Binder design against a bacterial flavodoxin-like domain-containing protein

The binder covers a cluster of loops on this flavodoxin-like domain-containing protein, an arginine-rich surface beside them, and part of the largely hydrophobic stretch near the target's N-terminus. All structures here are models, and the effects on binding are computed estimates that no experiment has tested.

Target sequence: MSNQIVRRTFLKYCVLMTGSVVSGTYLLSSASYAAQSGKPLRILVVYFSMPETDNPHNMSREEENSTVVINGKVLGNTQYVAQLIQEMTGGDIFRILPQKPYPTDHRTLVDLAREEQKQDARPTIAGKIESPEAYDTIFIGYPNWWGDMPMILYTFLEQYDFSGKTIIPFCTHGGSGFSRTIRTMQDKQPGATVIRNGYSLSRSRMERAPSGVAGWLKEIGLKK

Starting binder sequence: SLNMTPEELRRLHRIAQEVRAEEGLDEDEVVTEEDLEYGLEDLEARGEEVVIDEDNPEALRRGLRQLFRAVHAHREKHEWN

Predicted complex (target, then binder):
């Protein structure tokens, strides 16, 4: 047996173990979650997304990195994943919008995000979820900014109490994956069950999103 | 699978978790298949080969350290979305 085949098989076991192993929560939640209720889940897909342009033509590299163009429409990367989840689950959808819009100039945006993180900022959210109590399952999606969720996600997580509900994270990123954001989310929502088997997708692999989201939702028991 | 026994899988899992924790990728930092793919791609791009010997625990730890260091470095290099 070649070292390459053994190496790849071994790493697949490591992946399975890192994604499923630390507690029974992951496996119990995905396998028993739908069966436990005995009735349809009430799903809300919450997300923040920051496309750096709304113009599908003549994008800079940074504008391309932050967007997907679908049928001539510019979507943020996290927005696209959120829409796929909503379409496949039939849930409702809520976009976290800042009261004060973020700048679309890339350097200005990146520096502002870093400064928000350094100051532990809580940017104000425009709007609210009308009936948060109507949902038992909350997807929460965000880009990875500087190894963390954007500070506006902290605002969101501090405004709602999801005790007794299931939270399912998803993240788009440039290569940093989830970082420690799932732990942060659980710390901010100690009464919720935060699913560790969330969906993570690199900005360079956005073409994988339709099949990747479908496969992930089947794995966690939320799609046939 | 390549026919690993349950005992071999448990040993592999334990060693992998120990090495993850040592390299700053403990259970609080969820590591996905995508993360490991990037780690392997980065090592291959540098001409580095991950050598894994299932029957030699120290060689196994060295290979896992090499991989998880690559995962960590990739995350550090790409902290912006």
């Amino acid at each position: 047996m070649s070292n390459q085949i053994v190496r790849r098989t071994f790493l697949k076991y490591c992946v399975l173990m890192t994604g499923s192993v630390v507690s029974g929560t992951y496996l119990l939640s995905s396998a028993s979650y739908a069966a436990q209720s005995g009735k349809p889940l009430r799903i809300l897909v919450v997300y923040f997304s920051m496309p750096e342009t709304d113009n599908p033509h003549n994008m800079s590299r940074e504008e391309e990195n932050s967007t997907v163009v679908i049928n001539g429409k510019v979507l943020g990367n996290t927005q696209y994943v959120a829409q796929l989840i909503q379409e496949m689950t039939g849930g409702d959808i809520f976009r976290i919008l800042p009261q004060k819009p973020y700048p679309t100039d890339h350097r200005t945006l990146v520096d502002l995000a870093r400064e928000e993180q350094k100051q532990d900022a809580r940017p104000t959210i425009a709007g609210k979820i009308e009936s948060p109590e109507a949902y038992d399952t909350i997807f929460i999606g965000y880009p990875n900014w500087w190894g963390d969720m954007p500070m506006i996600l902290y605002t969101f997580l501090e405004q709602y109490d999801f005790s007794g509900k299931t939270i399912i994270p998803f993240c788009t990123h440039g290569g940093s994956g989830f970082s420690r954001t799932i732990r942060t989310m659980q710390d901010k929502q100690p009464g919720a069950t935060v699913i560790r088997n969330g969906y993570s997708l690199s900005r360079s692999r956005m073409e994988r999103a339709p099949s990747g989201v479908a496969g992930w939702l089947k794995e966690i028991g939320l799609k046939k | 699978s390549l026919n690993m026994t349950p005992e071999e899988l448990r040993r592999l899992h334990r060693i992998a978790q120990e090495v993850r924790a040592e390299e700053g990728l403990d259970e609080d930092e969820v590591v996905t298949e995508e993360d490991l793919e990037y780690g392997l791609e980065d090592l291959e791009a540098r001409g580095e080969e991950v050598v894994i010997d299932e029957d030699n625990p120290e060689a196994l730890r060295r290979g896992l350290r090499q991989l998880f260091r690559a995962v960590h470095a990739h995350r550090e290099k790409h902290e912006w979305n």

The binder has 81 residues and three helices. Helix 2 faces the target's Ser202 and Arg205, the acidic loop before it lies near Arg180 and Arg183, and the C-terminal tail reaches the loops bearing Trp145 and Gly174. Each design is compared with the parent sequence, the best one up to that point. All substitutions are in the binder.

Against the target, the L2Y+E29W design is predicted to perform far worse than the parent sequence. In the parent, the binder's loop residues Leu2 and Glu29 lie against the target, the first on Val6 and Thr9 and the second in a salt bridge with Arg180. Tryptophan cannot supply that charge, but the design yields no reliable bound model, so neither substitution can be singled out.

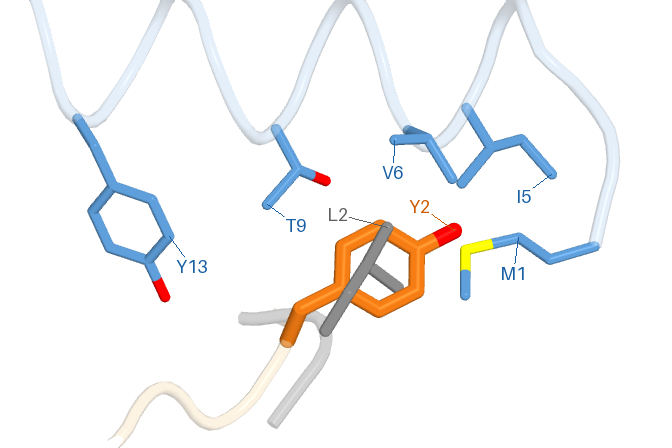
L2Y, laid onto the parent's pose near the target's Val6, Thr9 and Tyr13, with the old side chain gray, the new one orange and target residues blue. Dashes in these pictures mark polar contacts in a single prediction; some don't hold up in repeat predictions, and the text doesn't count them.

The substitution set E37H+R75H+E79V is predicted to underperform the parent sequence. In helix 2, Glu37 forms salt bridges with the target's Arg205 and Arg208, whereas His37 only rests against Leu11. In helix 3, His75 still touches the target's Ser176 but lacks the arginine's hydrogen bond to its backbone. In the tail, Val79 keeps the backbone hydrogen bond to the target's Trp146 and loses the one to Gly147. Removing an acid from a basic surface is a plausible cost, though the three effects cannot be separated.

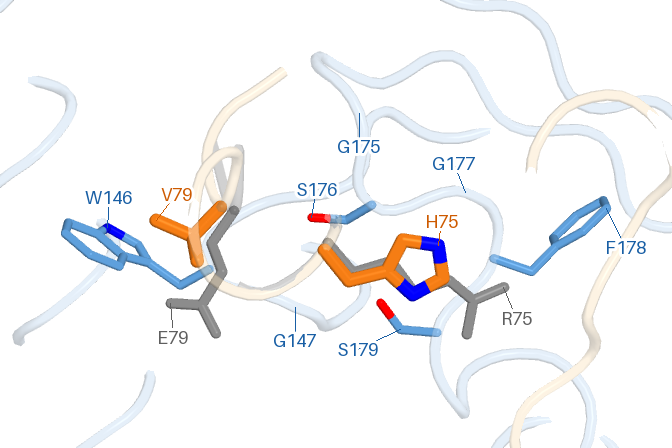
E79V and R75H near the target's Trp146, Gly147 and Ser176.

Taken together, D28Y+E79P appear to favor binding in the model, and this design becomes the parent sequence. The loop residue Asp28 forms salt bridges with the target's Arg180 and Arg183. Tyr28 instead lies against Arg183, Gln186 and Arg196, and an aromatic ring suits such long side chains. The binder's Asp26 and Glu27 now pair with Arg183 and Arg196, so the loop stays electrostatically engaged. Pro79 keeps the packing and backbone hydrogen bond with the target's Trp146 and may stiffen the tail. Either substitution could account for the gain.

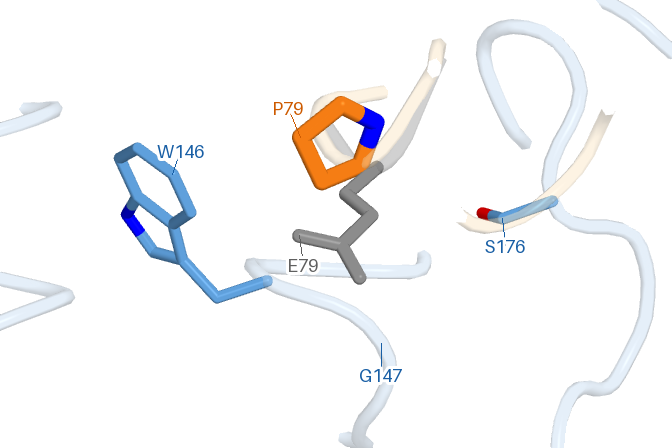
E79P beside the target's Trp146, Gly147 and Ser176.

N81Q appears beneficial to predicted binding and is carried forward. At the binder's C-terminus, Asn81 hydrogen-bonds to the target's Thr172, the His173 backbone and Arg203. Gln81 trades these partners for Glu52, Trp145 and the Met50 backbone, while keeping the packing against Pro143 and the backbone hydrogen bond with Asn144. The binder's Trp80 also gains hydrogen bonds to the target's Glu52 and Gly174 backbone. The extra methylene seems to let the amide reach a more favorable set of partners.

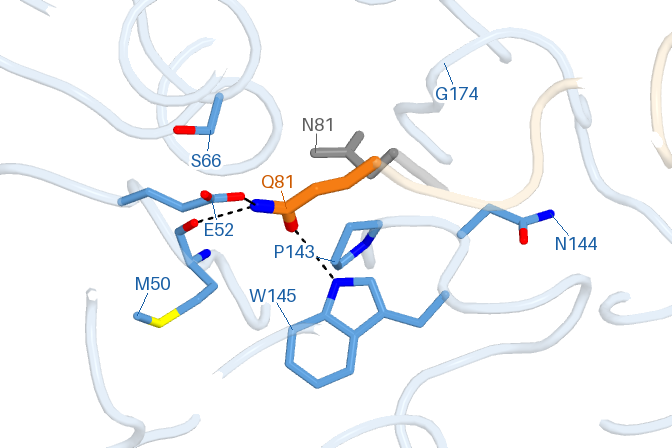
N81Q among the target's Met50, Glu52, Pro143, Asn144 and Trp145.

Under M4F, the computed affinity barely moves, and the parent sequence stays. Met4, in the N-terminal loop, touches the target's Tyr13, while Phe4 touches Phe10. One hydrophobic contact replaces another, apparently an even exchange.

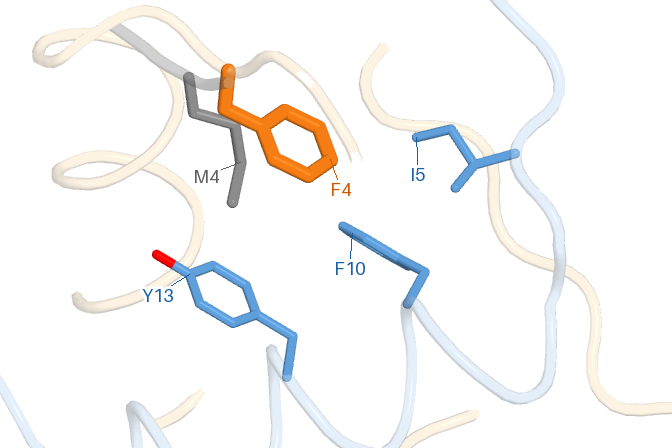
M4F near the target's Ile5, Phe10 and Tyr13.

The H78N design is predicted to perform on par with the parent sequence and is not kept. Both side chains at this tail position lie against the target's Gly175, and with Asn78 the binder's backbone also hydrogen-bonds to Ser176. A smaller polar residue seems to fit, but the added bond brings no clear gain.

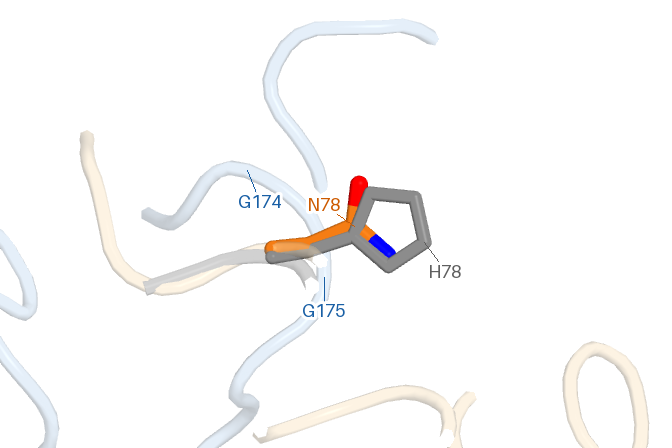
H78N beside the target's Gly174 and Gly175.

With D35E, the predicted standing falls below that of the parent sequence. Asp35 in helix 2 only grazes the target's Gly177, and Glu35 likewise grazes Ser176 and Gly177. Nearby, the binder's Glu34 loses its hydrogen bond to the target's His173 and its contact with Leu201, and the binder's Thr32 leaves Phe178. The longer side chain may unsettle its neighbors despite preserving the charge.

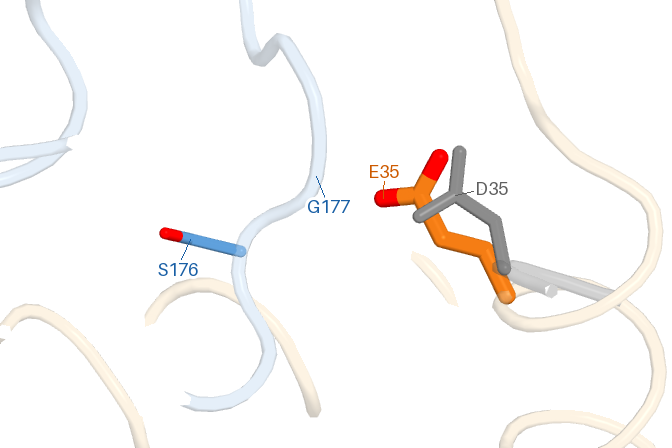
D35E next to the target's Ser176 and Gly177.

Taken on its own, I52V appears binding-neutral in the model and is not kept. The binder's Ile52, in the loop after helix 2, contacts the target's Phe10 and Leu11. The shorter valine reaches only Phe10, which suggests that the Leu11 contact contributes little.

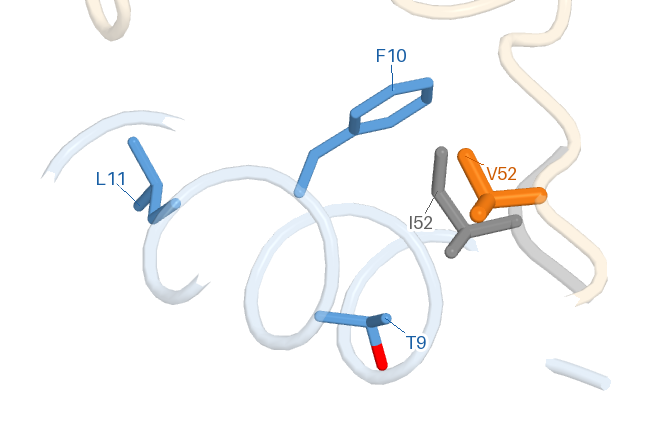
I52V near the target's Thr9, Phe10 and Leu11.

L40F appears detrimental to predicted binding. In helix 2, leucine and phenylalanine both sit against the target's Arg8 and Leu11, so the local contacts do not explain the result. Farther off, the binder's Tyr28 loses contact with the target's Ile182 and Gln186, and helix 1 gains contacts with Phe10 and Cys14. The bulkier ring may alter how the binder sits.

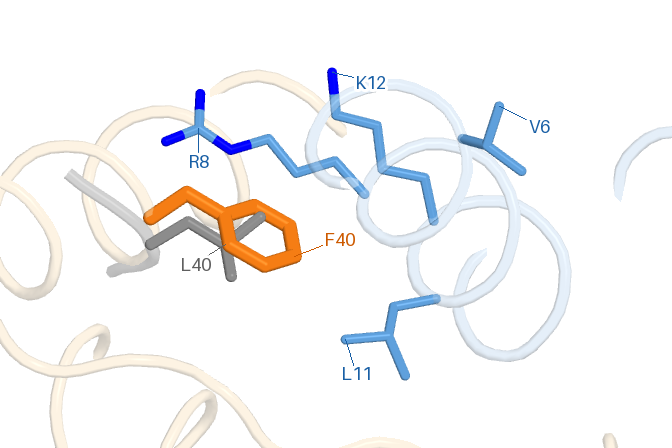
L40F beside the target's Arg8, Leu11 and Lys12.

Under L40V+H78L, the computed affinity drops steeply. Val40 contacts the target's Phe10 in place of Arg8 and Leu11, and Leu78 lies against Gly174 in place of Gly175. The binder's Trp80 loses its hydrogen bonds to the target's Glu52 and Gly174, and Gln81 loses its bond to the Met50 backbone. These are bonds that arrived with N81Q. A branched hydrophobic side chain at 78 may displace the tail, although this design does not isolate it.

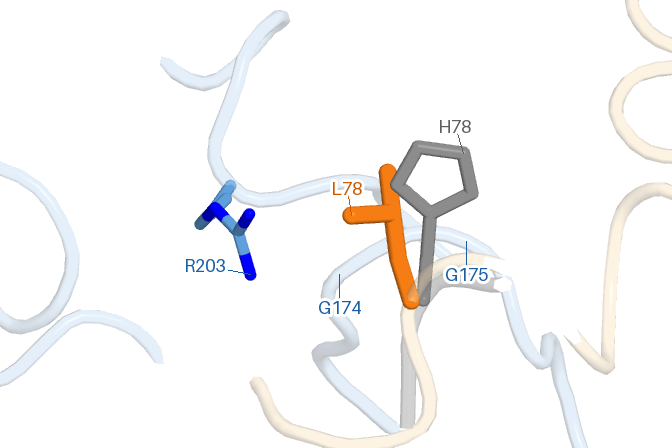
H78L near the target's Gly174, Gly175 and Arg203.

Against the target, L9F+E44L is expected to perform about as well as the parent sequence, which stays. In helix 1, Leu9 touches the target's Tyr13, whereas Phe9 meets Val15, Leu16, Val21 and Val22. In helix 2, Leu44 gives up the glutamate's salt bridge to the target's Arg8 and only brushes Asn3. The binding pose shifts, and other hydrophobic contacts are exchanged. Gains and losses may cancel, or this part of the target may accept several arrangements.

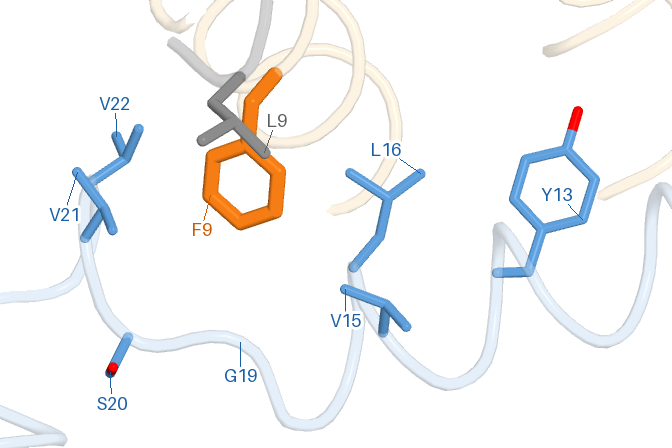
L9F among the target's Tyr13, Val15, Leu16, Val21 and Val22.

The substitution Q81D is predicted to underperform the parent sequence. Asp81 gives up the glutamine's hydrogen bonds to the target's Met50, Glu52 and Trp145 and returns to the partners of the original asparagine: Thr172, His173 and Arg203. The binder's Trp80 also loses its bond to Glu52. Both shorter side chains thus adopt the same arrangement and fare worse than glutamine, which suggests that reach matters. A carboxylate is also a poor partner for the target's Glu52.

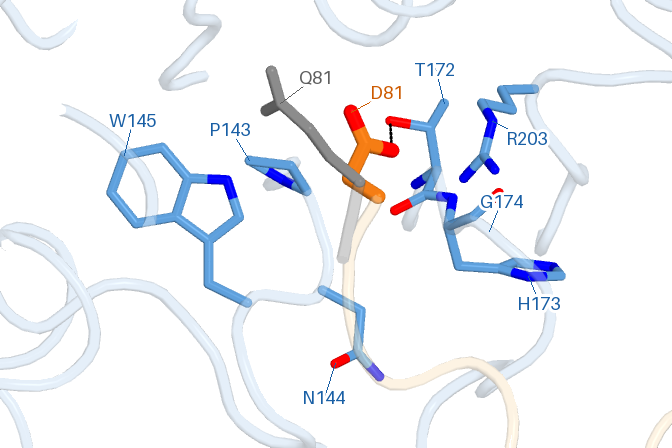
Q81D among the target's Pro143, Asn144, Thr172, His173 and Arg203.

Taken together, Y38F+L40V+F68Q appear neutral for modeled binding and are not kept. In helix 2, Phe38 stays against the target's Ser202 and Arg205 without the tyrosine's hydrogen bonds to Ser202 and Ser204, and Val40 moves from Arg8 and Leu11 to Arg7. In helix 3, Phe68 touches the target's Val15, while Gln68 has no persistent contact. Unless the effects offset one another, the hydroxyl at 38 is dispensable. Valine at 40 is tolerated here, which points toward H78L as the likelier cause of the drop with L40V+H78L.

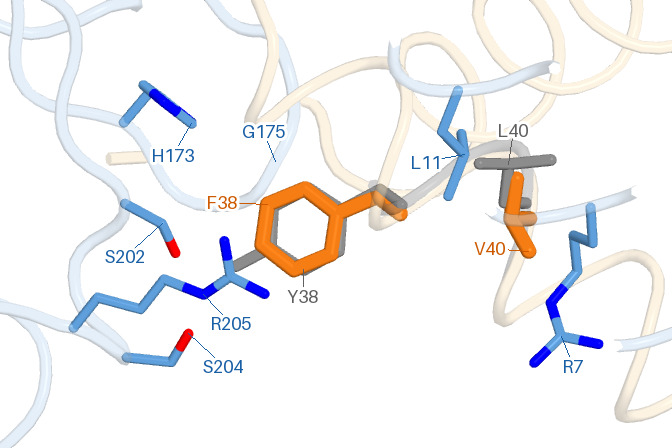
Y38F and L40V near the target's Arg7, Leu11, Ser202, Ser204 and Arg205.

E34Y+E54W appears severely detrimental to predicted binding. Glu34 in helix 2 hydrogen-bonds to the target's His173 and Ser202 backbone and forms a salt bridge with Arg205. Tyr34 merely rests against Ser202 and Arg205. The loop residue Glu54 touches the target's Phe10, whereas Trp54 finds no lasting partner. The polar bonds at 34 look like the greater loss, but the pair alone cannot establish that.

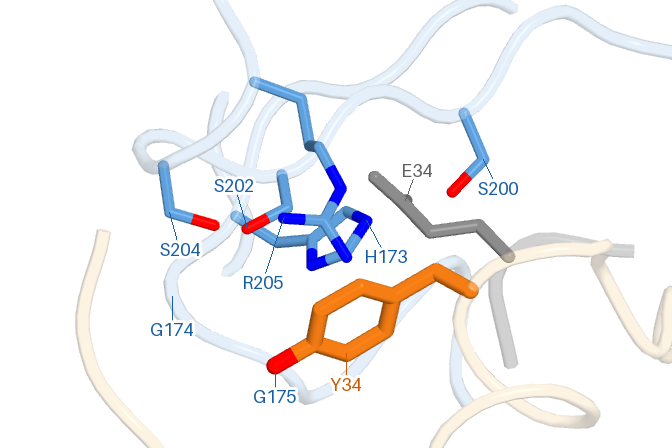
E34Y near the target's His173, Ser200, Ser202 and Arg205.

Under E34Y alone, the computed affinity falls far below the parent's. Tyr34 now contacts only the target's Arg208, the glutamate's hydrogen bonds and salt bridge are gone, and the binder's Thr32 again leaves Phe178. This substitution is therefore enough for a large loss without E54W. The site seems to call for a carboxylate that can accept hydrogen bonds while balancing Arg205, a role that a large neutral ring fills poorly.

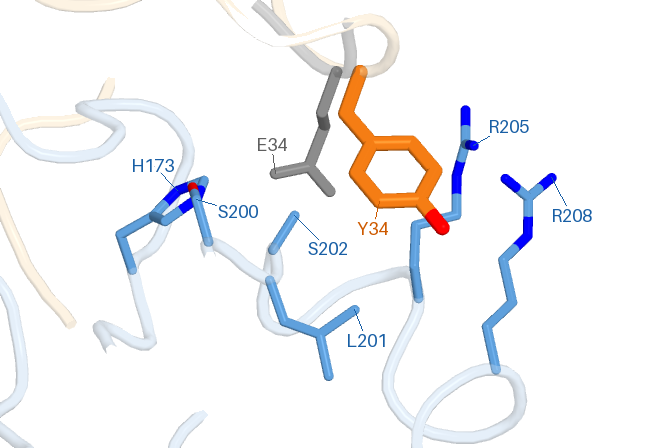
E34Y near the target's His173, Ser202, Arg205 and Arg208.

The E37T+P79D design is predicted to perform worse than the parent sequence. In this parent, Glu37 forms salt bridges with the target's Lys12 and Arg205, and the short, neutral Thr37 retains only a hydrogen bond to Lys12. Asp79 keeps the proline's contacts with the target's Trp146, though it may leave the tail more flexible. Both designs that remove Glu37 fare worse, consistent with a need for its charge, but both also change position 79.

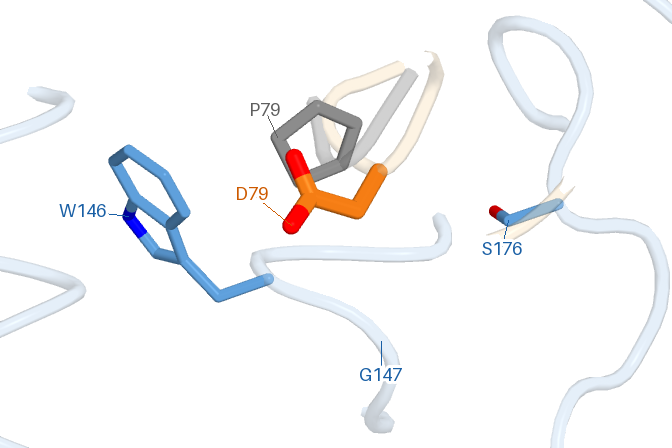
P79D beside the target's Trp146, Gly147 and Ser176.

The substitution set E18A+V19Q+H78N is predicted to outperform the parent sequence and replaces it. Positions 18 and 19 in helix 1 make no stable target contact before or after. Asn78 again lies against the target's Gly175 and adds a backbone hydrogen bond to Ser176. The pose shifts, with the binder's Tyr28 gaining a backbone hydrogen bond to the target's Arg183 and the binder's Glu34 gaining a hydrogen bond to Ser200. Because H78N alone is neutral, the gain probably involves one or both helix 1 substitutions, perhaps together with Asn78. Alanine and glutamine are good helix formers and might act through the binder's own structure, but the contacts do not settle this.

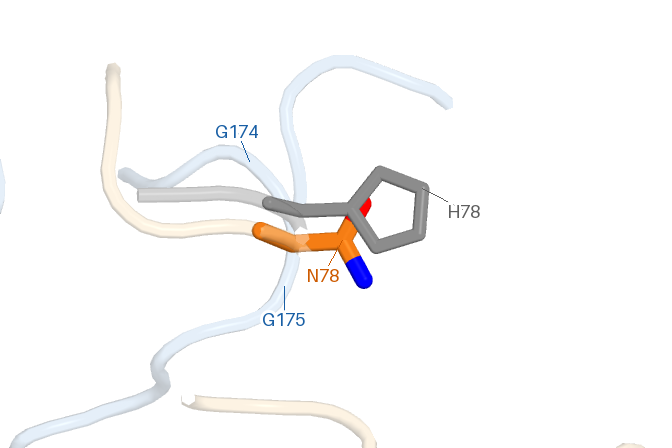
H78N next to the target's Gly174 and Gly175.

This design is the best overall. It differs from the start by E18A+V19Q+D28Y+H78N+E79P+N81Q, is predicted to bind far better, and has a confidently modeled interface.

Final binder sequence: SLNMTPEELRRLHRIAQAQRAEEGLDEYEVVTEEDLEYGLEDLEARGEEVVIDEDNPEALRRGLRQLFRAVHAHREKNPWQ

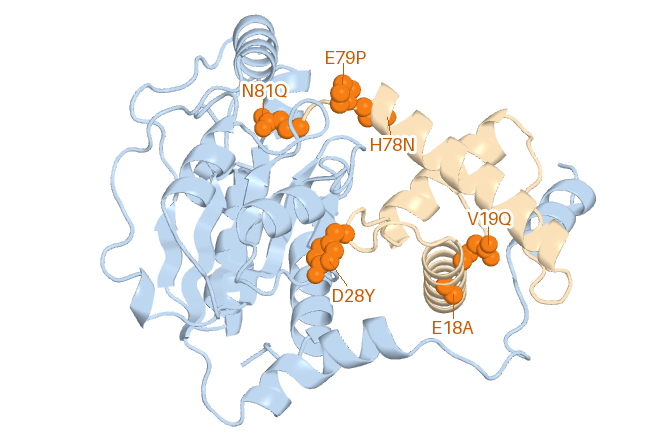
The final complex, with the target pale blue, the binder pale orange and the side chains that differ from the start as orange spheres.

The predictions favor a binder that holds the target's basic surface with acids and its loop cluster with a closely fitted tail. The firmest preferences are glutamate at binder position 34, facing the target's His173, Ser200, Ser202 and Arg205, and glutamine at 81, long enough to reach the target's Met50, Glu52 and Trp145. The binder's Trp80 lies against the target's Leu109, Val110, Ala113, Trp145 and Trp146, so a large aromatic looks appropriate there, although no design tests an alternative. Support for glutamate at 37, tyrosine at 28 and proline at 79 comes only from combined substitutions. In the final model, binder acids at 26, 27, 29 and 41 also pair with target arginines, and the ring at 38 rests on Ser202 and Arg205.

The predictions disfavor tyrosine at binder position 34, a shorter side chain at 81, glutamate in place of Asp35, phenylalanine at 40 and probably leucine at 78, where polar histidine and asparagine both fit. Contacts with the target's N-terminal stretch vary between models, and modest hydrophobic exchanges at binder positions 4 and 52 leave predicted binding essentially unchanged.